# Minibinder variants against a bacterial SpoU-type methyltransferase

The target is a bacterial tRNA/rRNA methyltransferase SpoU type domain-containing protein. Its binding site is a largely helical surface that combines hydrophobic and basic side chains with an adjoining loop.

Target sequence: MRGFFAVGIYHPKKEVNIGTLWRSAAILGCSFIFTIGKRYKHQSSDKMKTIRHKPLFHFKDFDDFKIHLPYDCKIVAIEIADEAIDLKNYVHPRSACYLLGAEDYGIPNKILKKCHDVIKLQGQYCFNVSTAGSIVIYHRVALSANTTPRHSR

Starting 71-residue minibinder: NEGVPLRELFERLKARMAGPMSKEEQWDSLLDLIEVALDRIDESDDEEDFQVFVEMMGAAYQVAQAAAEQQ

Predicted structure:
Amino acid sequence: MRGFFAVGIYHPKKEVNIGTLWRSAAILGCSFIFTIGKRYKHQSSDKMKTIRHKPLFHFKDFDDFKIHLPYDCKIVAIEIADEAIDLKNYVHPRSACYLLGAEDYGIPNKILKKCHDVIKLQGQYCFNVSTAGSIVIYHRVALSANTTPRHSR
Amino acid sequence: NEGVPLRELFERLKARMAGPMSKEEQWDSLLDLIEVALDRIDESDDEEDFQVFVEMMGAAYQVAQAAAEQQ
Repeated sequence: MRGFFAVGIYHPKKEVNIGTLWRSAAILGCSFIFTIGKRYKHQSSDKMKTIRHKPLFHFKDFDDFKIHLPYDCKIVAIEIADEAIDLKNYVHPRSACYLLGAEDYGIPNKILKKCHDVIKLQGQYCFNVSTAGSIVIYHRVALSANTTPRHSR
Repeated sequence: NEGVPLRELFERLKARMAGPMSKEEQWDSLLDLIEVALDRIDESDDEEDFQVFVEMMGAAYQVAQAAAEQQ
């Protein structure tokens, strides 16, 4: 049984960067896109047909988001943090919601501690949030899915 | 570059990236081309263009890895 993945942004500040992430995620086969704290507003990226076919969910806060997740879905934060796992070494969960922060504030430590995993992308400071998220999704879909050798536990 | 297949645009960029191109230039050029790819896929839903987009994301990942390994 195949899992699913979704991608979202914690308290987004600028919708233009979000649009690129959603276009990339939709093309790569995400199940849904979400925001926490703030609703998405129409942007130039809304012209893209693939976004129209992916559900967009708005959650009031992190607890609201978490309560709506499927039982076995992991919340995977993408953030530079001391204990973050390097994406290069990360084994993606079967079902995952990838959470990014706004470029200025990131994801608060209080929220990171509520996530199942925290991962980082080497060179992440050179990327805007949309590109960092897109690369993580690429890693899940192209390098991990269907081609990941299955070994003993 | 209107009418040029996306694959050809990417091959041209890869050839330039093999030469004296800074990491910043490589990154900026990849980001620009990724935006072109997204627009074309939205317009035509071409399987070849989708394949090129996936390869572009791989190139971006490799640029990120290279930046991290150097000082």

The binder engages the site through helices 2 and 3. Helix 2 sets acidic residues against target R23, while helix 3 covers target I27, L28, I135 and Y138. Each round mutates the parent, the best design so far, and is compared with it. All structures and binding outcomes here are computed predictions, and none comes from an experiment.

## Round 1: D42L

D42L, in helix 2, ranks worse than the parent and is dropped. The aspartate lies against target M48 and hydrogen-bonds to the backbone of target K49. Leucine's side chain cannot form that bond, which may be why the variant has no reliable placement.

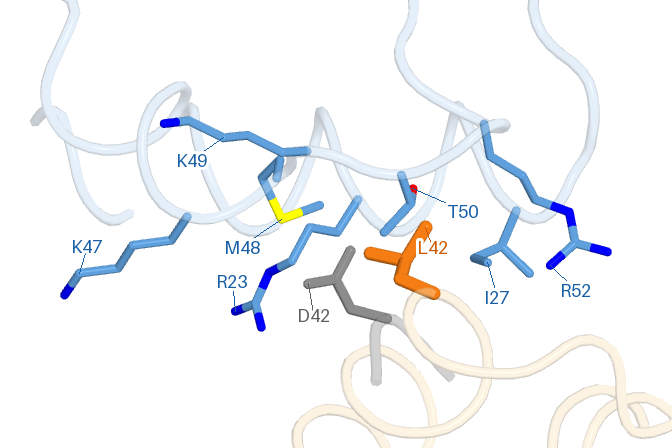
Binder D42L near target M48 and K49, with the old side chain gray, the new one orange and target residues blue. These views use one predicted model apiece and draw its polar contacts as dashes; the text goes by what most predictions agree on, which may be fewer bonds.

## Round 2: A60P

A60P, in helix 3, is predicted to be severely damaging and is rejected. The alanine only grazes target I135, yet its replacement leaves the binding mode uncertain. Proline lacks the backbone amide hydrogen that a helix relies on, so it probably distorts helix 3.

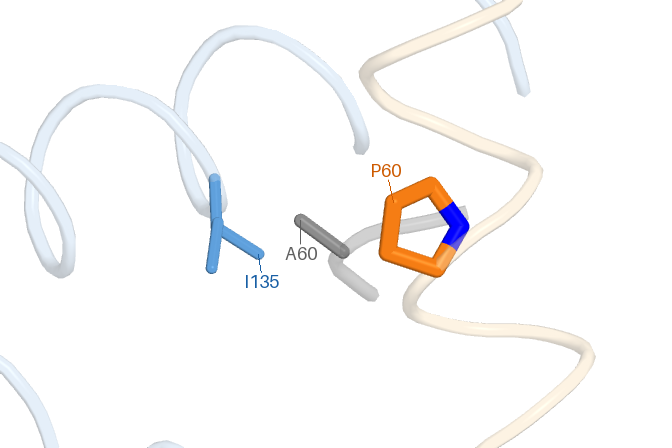
Binder A60P, overlaid on the parent's pose, beside target I135.

## Round 3: D39Q

The helix 2 mutation D39Q underperforms in silico, so D39 stays. The aspartate forms a salt bridge with target R23, whereas the variant cannot be positioned with confidence. Glutamine is polar but neutral, suggesting that the charge matters here.

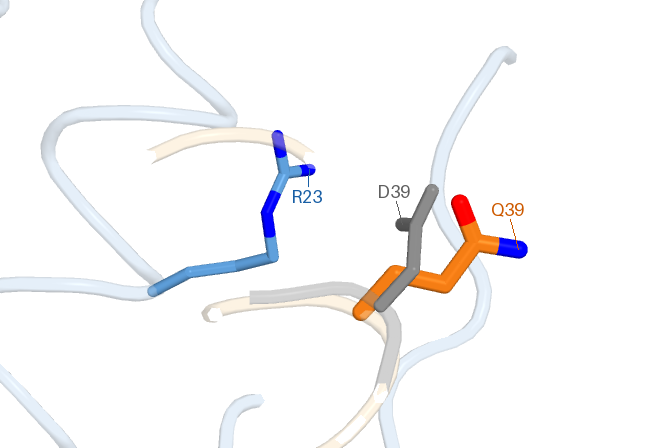
Binder D39Q beside target R23.

## Round 4: Y61F

Y61F, in helix 3, is inferior by the score and is set aside. The tyrosine nestles among target L121, I135, Y138, H139 and L143. Phenylalanine lacks only the hydroxyl, but the variant yields no dependable complex. The parent shows no hydrogen bond from that group to the target, so the contacts leave the loss unexplained.

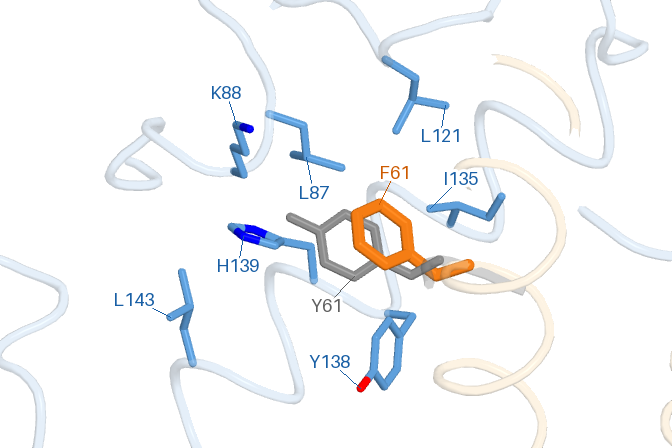
Binder Y61F among target L121, I135, Y138, H139 and L143.

## Round 5: A68M

With A68M, near the end of helix 3, the design ranks worse, and alanine is retained. A68 rests against Q122 in the target loop. The variant's placement is unresolved, possibly because methionine is too long for that space.

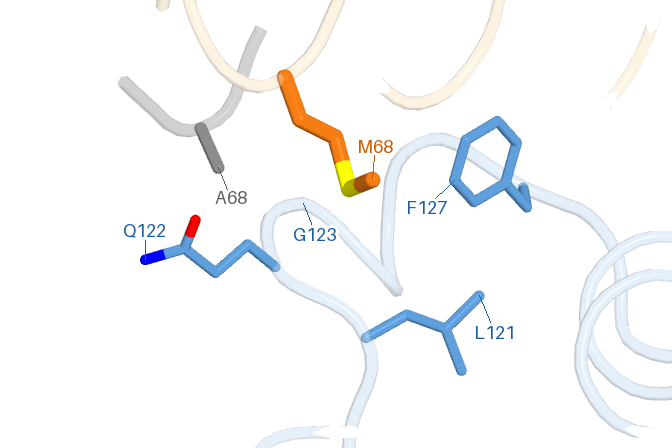
Binder A68M near target L121, Q122, G123 and F127.

## Round 6: D42M and G58S

Together, D42M in helix 2 and G58S in helix 3 underperform in silico, and neither is kept. In the parent, D42 meets target M48 and the K49 backbone, while G58 brushes target Y138. No trustworthy pose emerges for the variant. Losing the aspartate's hydrogen bond would fit round 1, but the serine may also contribute.

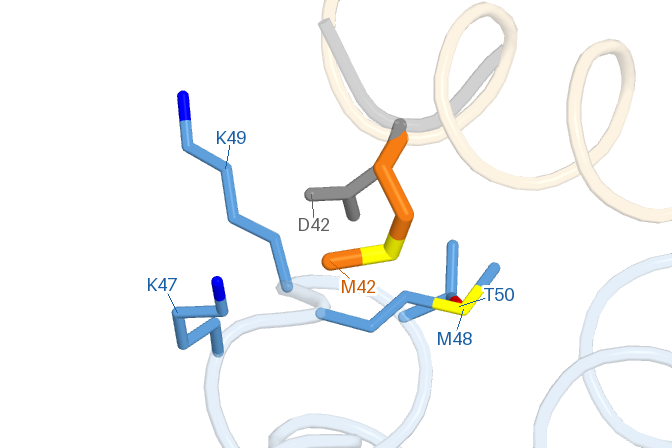
Binder D42M, superimposed on the parent's pose, near target K47, M48, K49 and T50.

## Round 7: E35W

E35W, in helix 2, is predicted to be damaging and is discarded. The glutamate hydrogen-bonds to target T20 and forms a salt bridge with target R23. Tryptophan removes the charge and adds a bulky ring, either of which could account for the poorly defined complex.

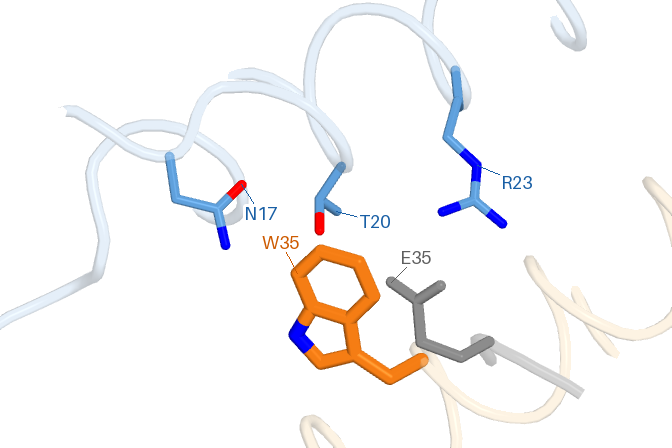
Binder E35W beside target N17, T20 and R23.

## Round 8: M57R and A68E

The helix 3 pair M57R and A68E ranks far worse, leaving the parent unchanged. M57 sits against target S134, I135 and Y138, and A68 against target Q122. The variant finds no convincing position. Placing arginine's charge on a mostly nonpolar patch is a plausible cause, although the two mutations cannot be separated.

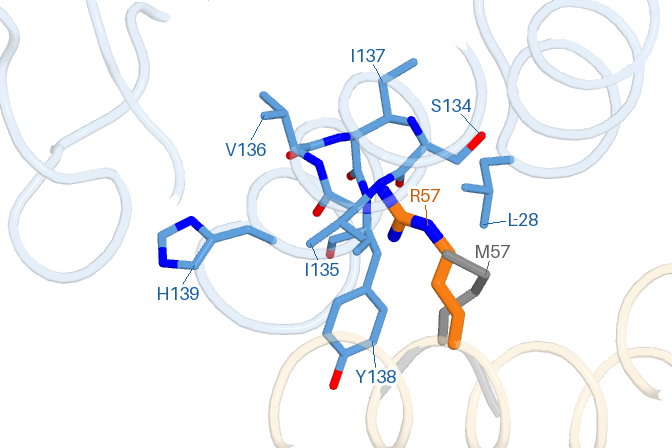
Binder M57R, laid onto the parent's pose, near target L28, S134, I135 and Y138.

## Round 9: F50K

F50K, in helix 3, outperforms the parent in silico by a wide margin and is carried forward. Both phenylalanine and lysine lean on target I27, so the contacts do not explain the gain. One possibility is that lysine suits a partly exposed position, with its hydrocarbon stem covering the isoleucine and its charged tip in water.

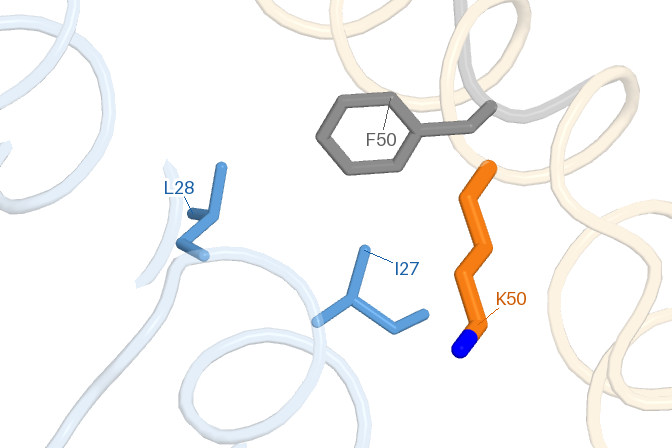
Binder F50K beside target I27 and L28.

## Round 10: Y61Q

Y61Q is far inferior to the new parent by the score and is rejected. Here the helix 3 tyrosine contacts target L87, I135, Y138, H139 and L143, while the glutamine variant has no settled binding mode. A smaller, flexible amide probably cannot replace the ring's broad packing. Taken with Y61F, this suggests that both ring and hydroxyl matter.

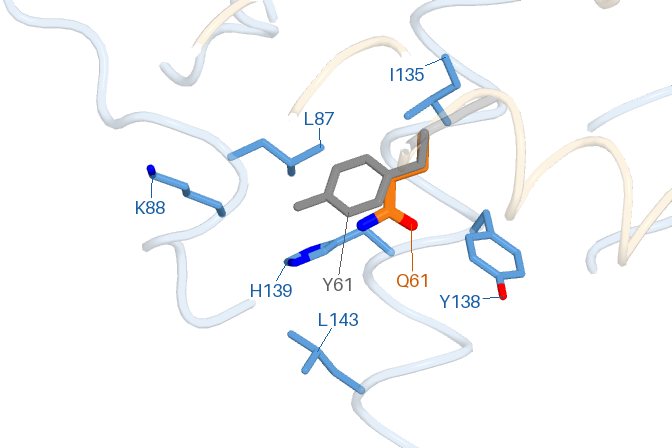
Binder Y61Q among target L87, I135, Y138, H139 and L143.

## Round 11: E24R

E24R, in helix 2, is predicted to be advantageous and joins F50K in the parent. The glutamate has no persistent target contact, whereas arginine just reaches target C126. Farther along the helix, binder D42 gains a salt bridge with target R23. The benefit may come from the longer reach, the reversed charge or a small shift in how the helix sits.

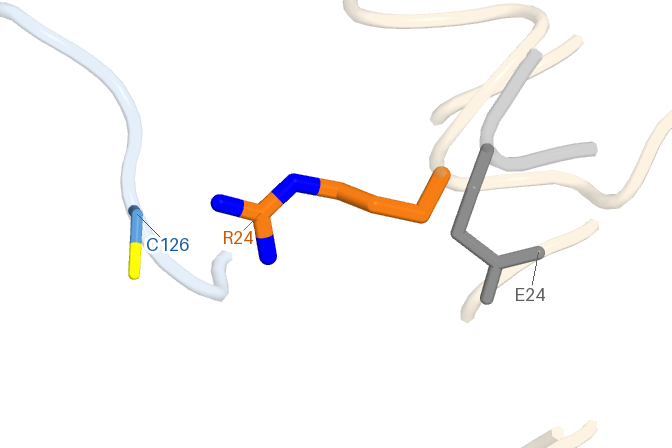
Binder E24R near target C126.

## Round 12: F53N

The helix 3 mutation F53N ranks far worse and is not adopted. The phenylalanine covers target S24, I27 and L28, a mostly hydrophobic patch. Asparagine is short and polar, so lost packing is a likely reason that the variant cannot be reliably placed.

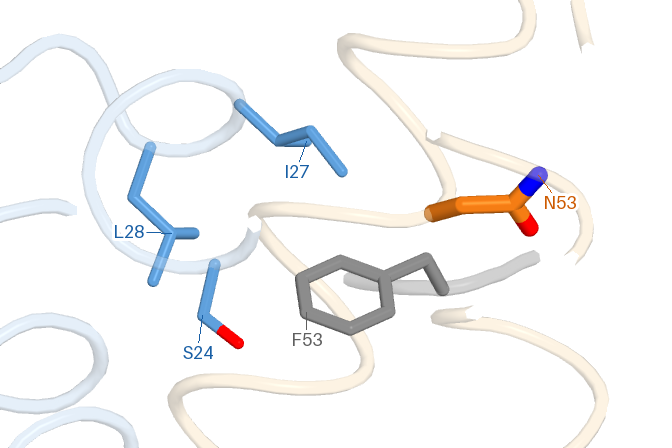
Binder F53N, overlaid on the parent's pose, beside target S24, I27 and L28.

## Round 13: F53V

F53V underperforms heavily in silico, and F53 remains. Valine keeps none of the ring's steady contacts with target S24, I27 and L28, although binder M57 now reaches L28. Hydrophobic character alone therefore seems insufficient: like asparagine, valine is probably too short to span the patch.

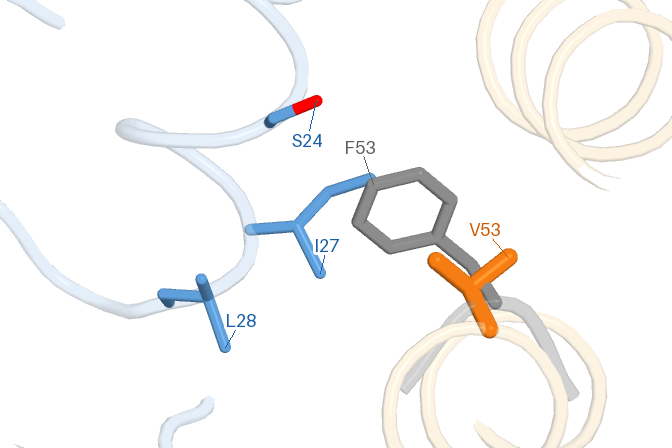
Binder F53V beside target S24, I27 and L28.

## Round 14: R24K

By the score, R24K in helix 2 is inferior, so arginine is kept. The light touch on target C126 disappears, and lysine finds no lasting partner. A new contact between binder Q65 and target K88 does not compensate. Because both side chains are positive, arginine's reach or guanidinium group appears to matter beyond charge alone.

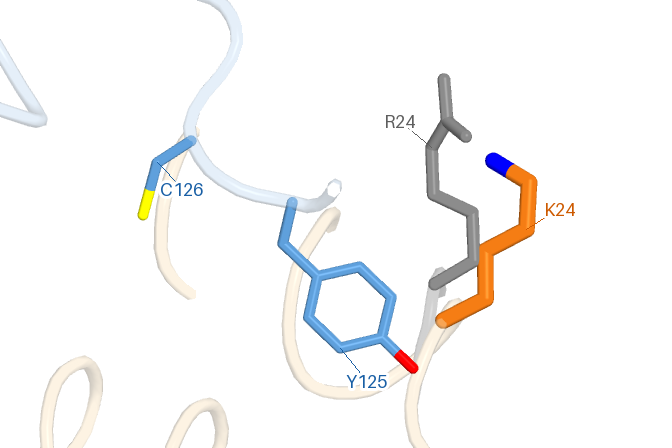
Binder R24K near target Y125 and C126.

## Round 15: K23L and A60L

Combining K23L in helix 2 with A60L in helix 3 gives a design that ranks better and becomes the parent. Binder K23 has no stable target contact, while L23 skims target Y125. At binder position 60, alanine's marginal contact with target I135 becomes full packing by leucine. Leucine adds nonpolar surface and, unlike proline, suits a helix. The fuller packing could explain the gain, but neither mutation is tested alone.

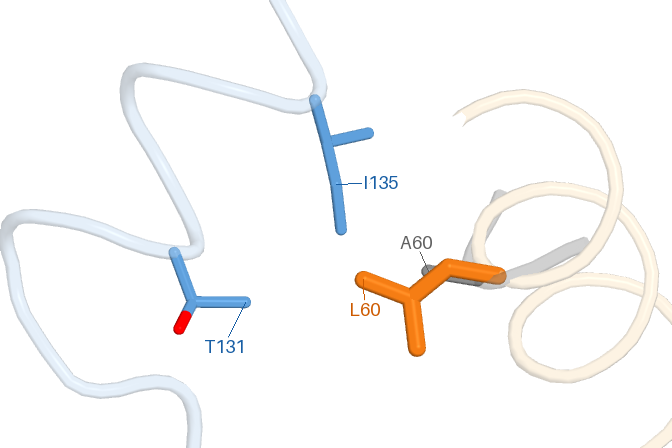
Binder A60L beside target T131 and I135.

## Round 16: K50V and F53E

K50V and F53E, both in helix 3, are jointly predicted to be highly damaging and are discarded. In the parent, both positions touch target I27, and F53 also covers target S24 and L28. The variant's pose is uncertain. A carboxylate probably suits this patch poorly, in line with the other F53 replacements, though K50V may share responsibility.

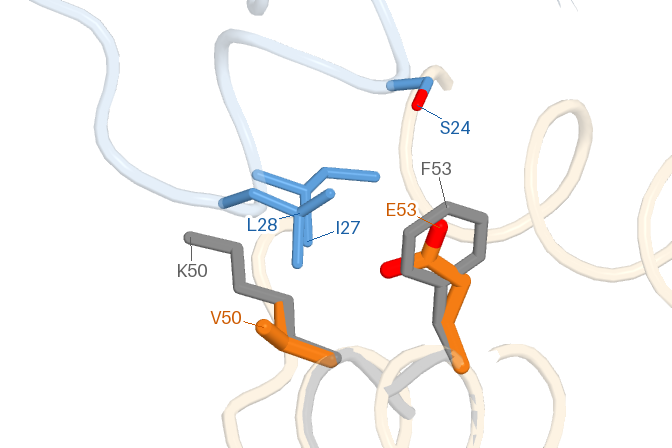
Binder F53E and K50V, superimposed on the parent's pose, near target S24, I27 and L28.

## Round 17: V54F

V54F, in helix 3, is predicted to be tolerated, ranking about level with the parent, which is retained. Valine lies against target Y138, and phenylalanine keeps that contact while extending to target A142. Meanwhile, binder D42 loses its packing against target R23. The two changes may offset each other.

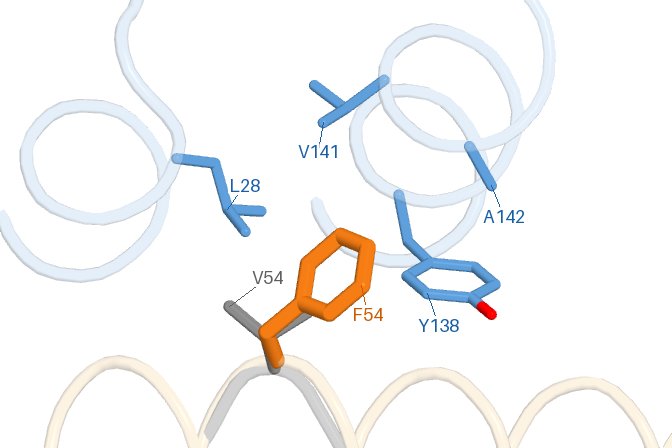
Binder V54F near target L28, Y138, V141 and A142.

## The resulting design: K23L, E24R, F50K and A60L

Best design overall: NEGVPLRELFERLKARMAGPMSLREQWDSLLDLIEVALDRIDESDDEEDKQVFVEMMGALYQVAQAAAEQQ

This design ranks far better than the start, and its interface is predicted with confidence. In its modelled complex, binder R24 lies against target Y125 and makes a backbone hydrogen bond with it. Binder W27 spans target Y125, F127, T131 and I135, while binder A67 and A68 meet the target loop at Y125 and Q122, respectively.

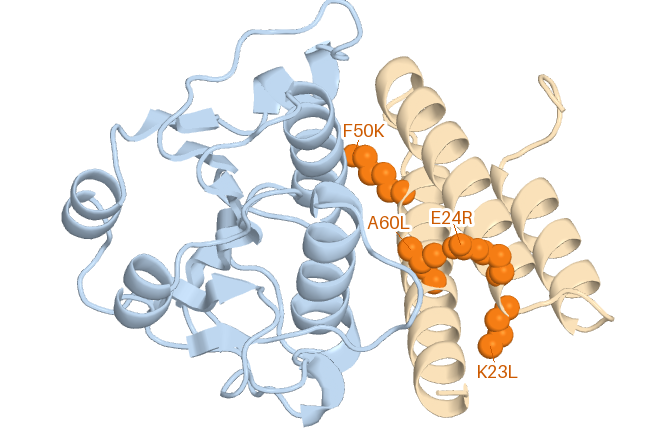
The whole final complex, with the target pale blue, the binder pale orange and the side chains changed by K23L, E24R, F50K and A60L as orange spheres.

## What the target wants from a binder

The predictions favor broad hydrophobic packing from binder helix 3: phenylalanine at 53 over target S24, I27 and L28, and tyrosine at 61 against target I135, Y138, H139 and L143. Between them, binder M57 and L60 cover target I135, although their support comes from paired mutations. Lysine is strongly preferred to phenylalanine at binder position 50, position 54 accepts valine or phenylalanine, and position 68 fares best with a small alanine.

On helix 2, the predictions favor aspartates at 39 and 42 to pair with target R23, and arginine at 24 beside the target loop. Glutamate is preferred to tryptophan at 35, although it is not among the final contacts. Binder W27, L38 and I41 provide further packing, but no round varies them.

The predictions argue against neutralizing the acidic residues near target R23, introducing proline at binder position 60, or replacing binder F53 or Y61 with smaller or more polar side chains. Less certainly, they also disfavor a positive charge at binder position 57.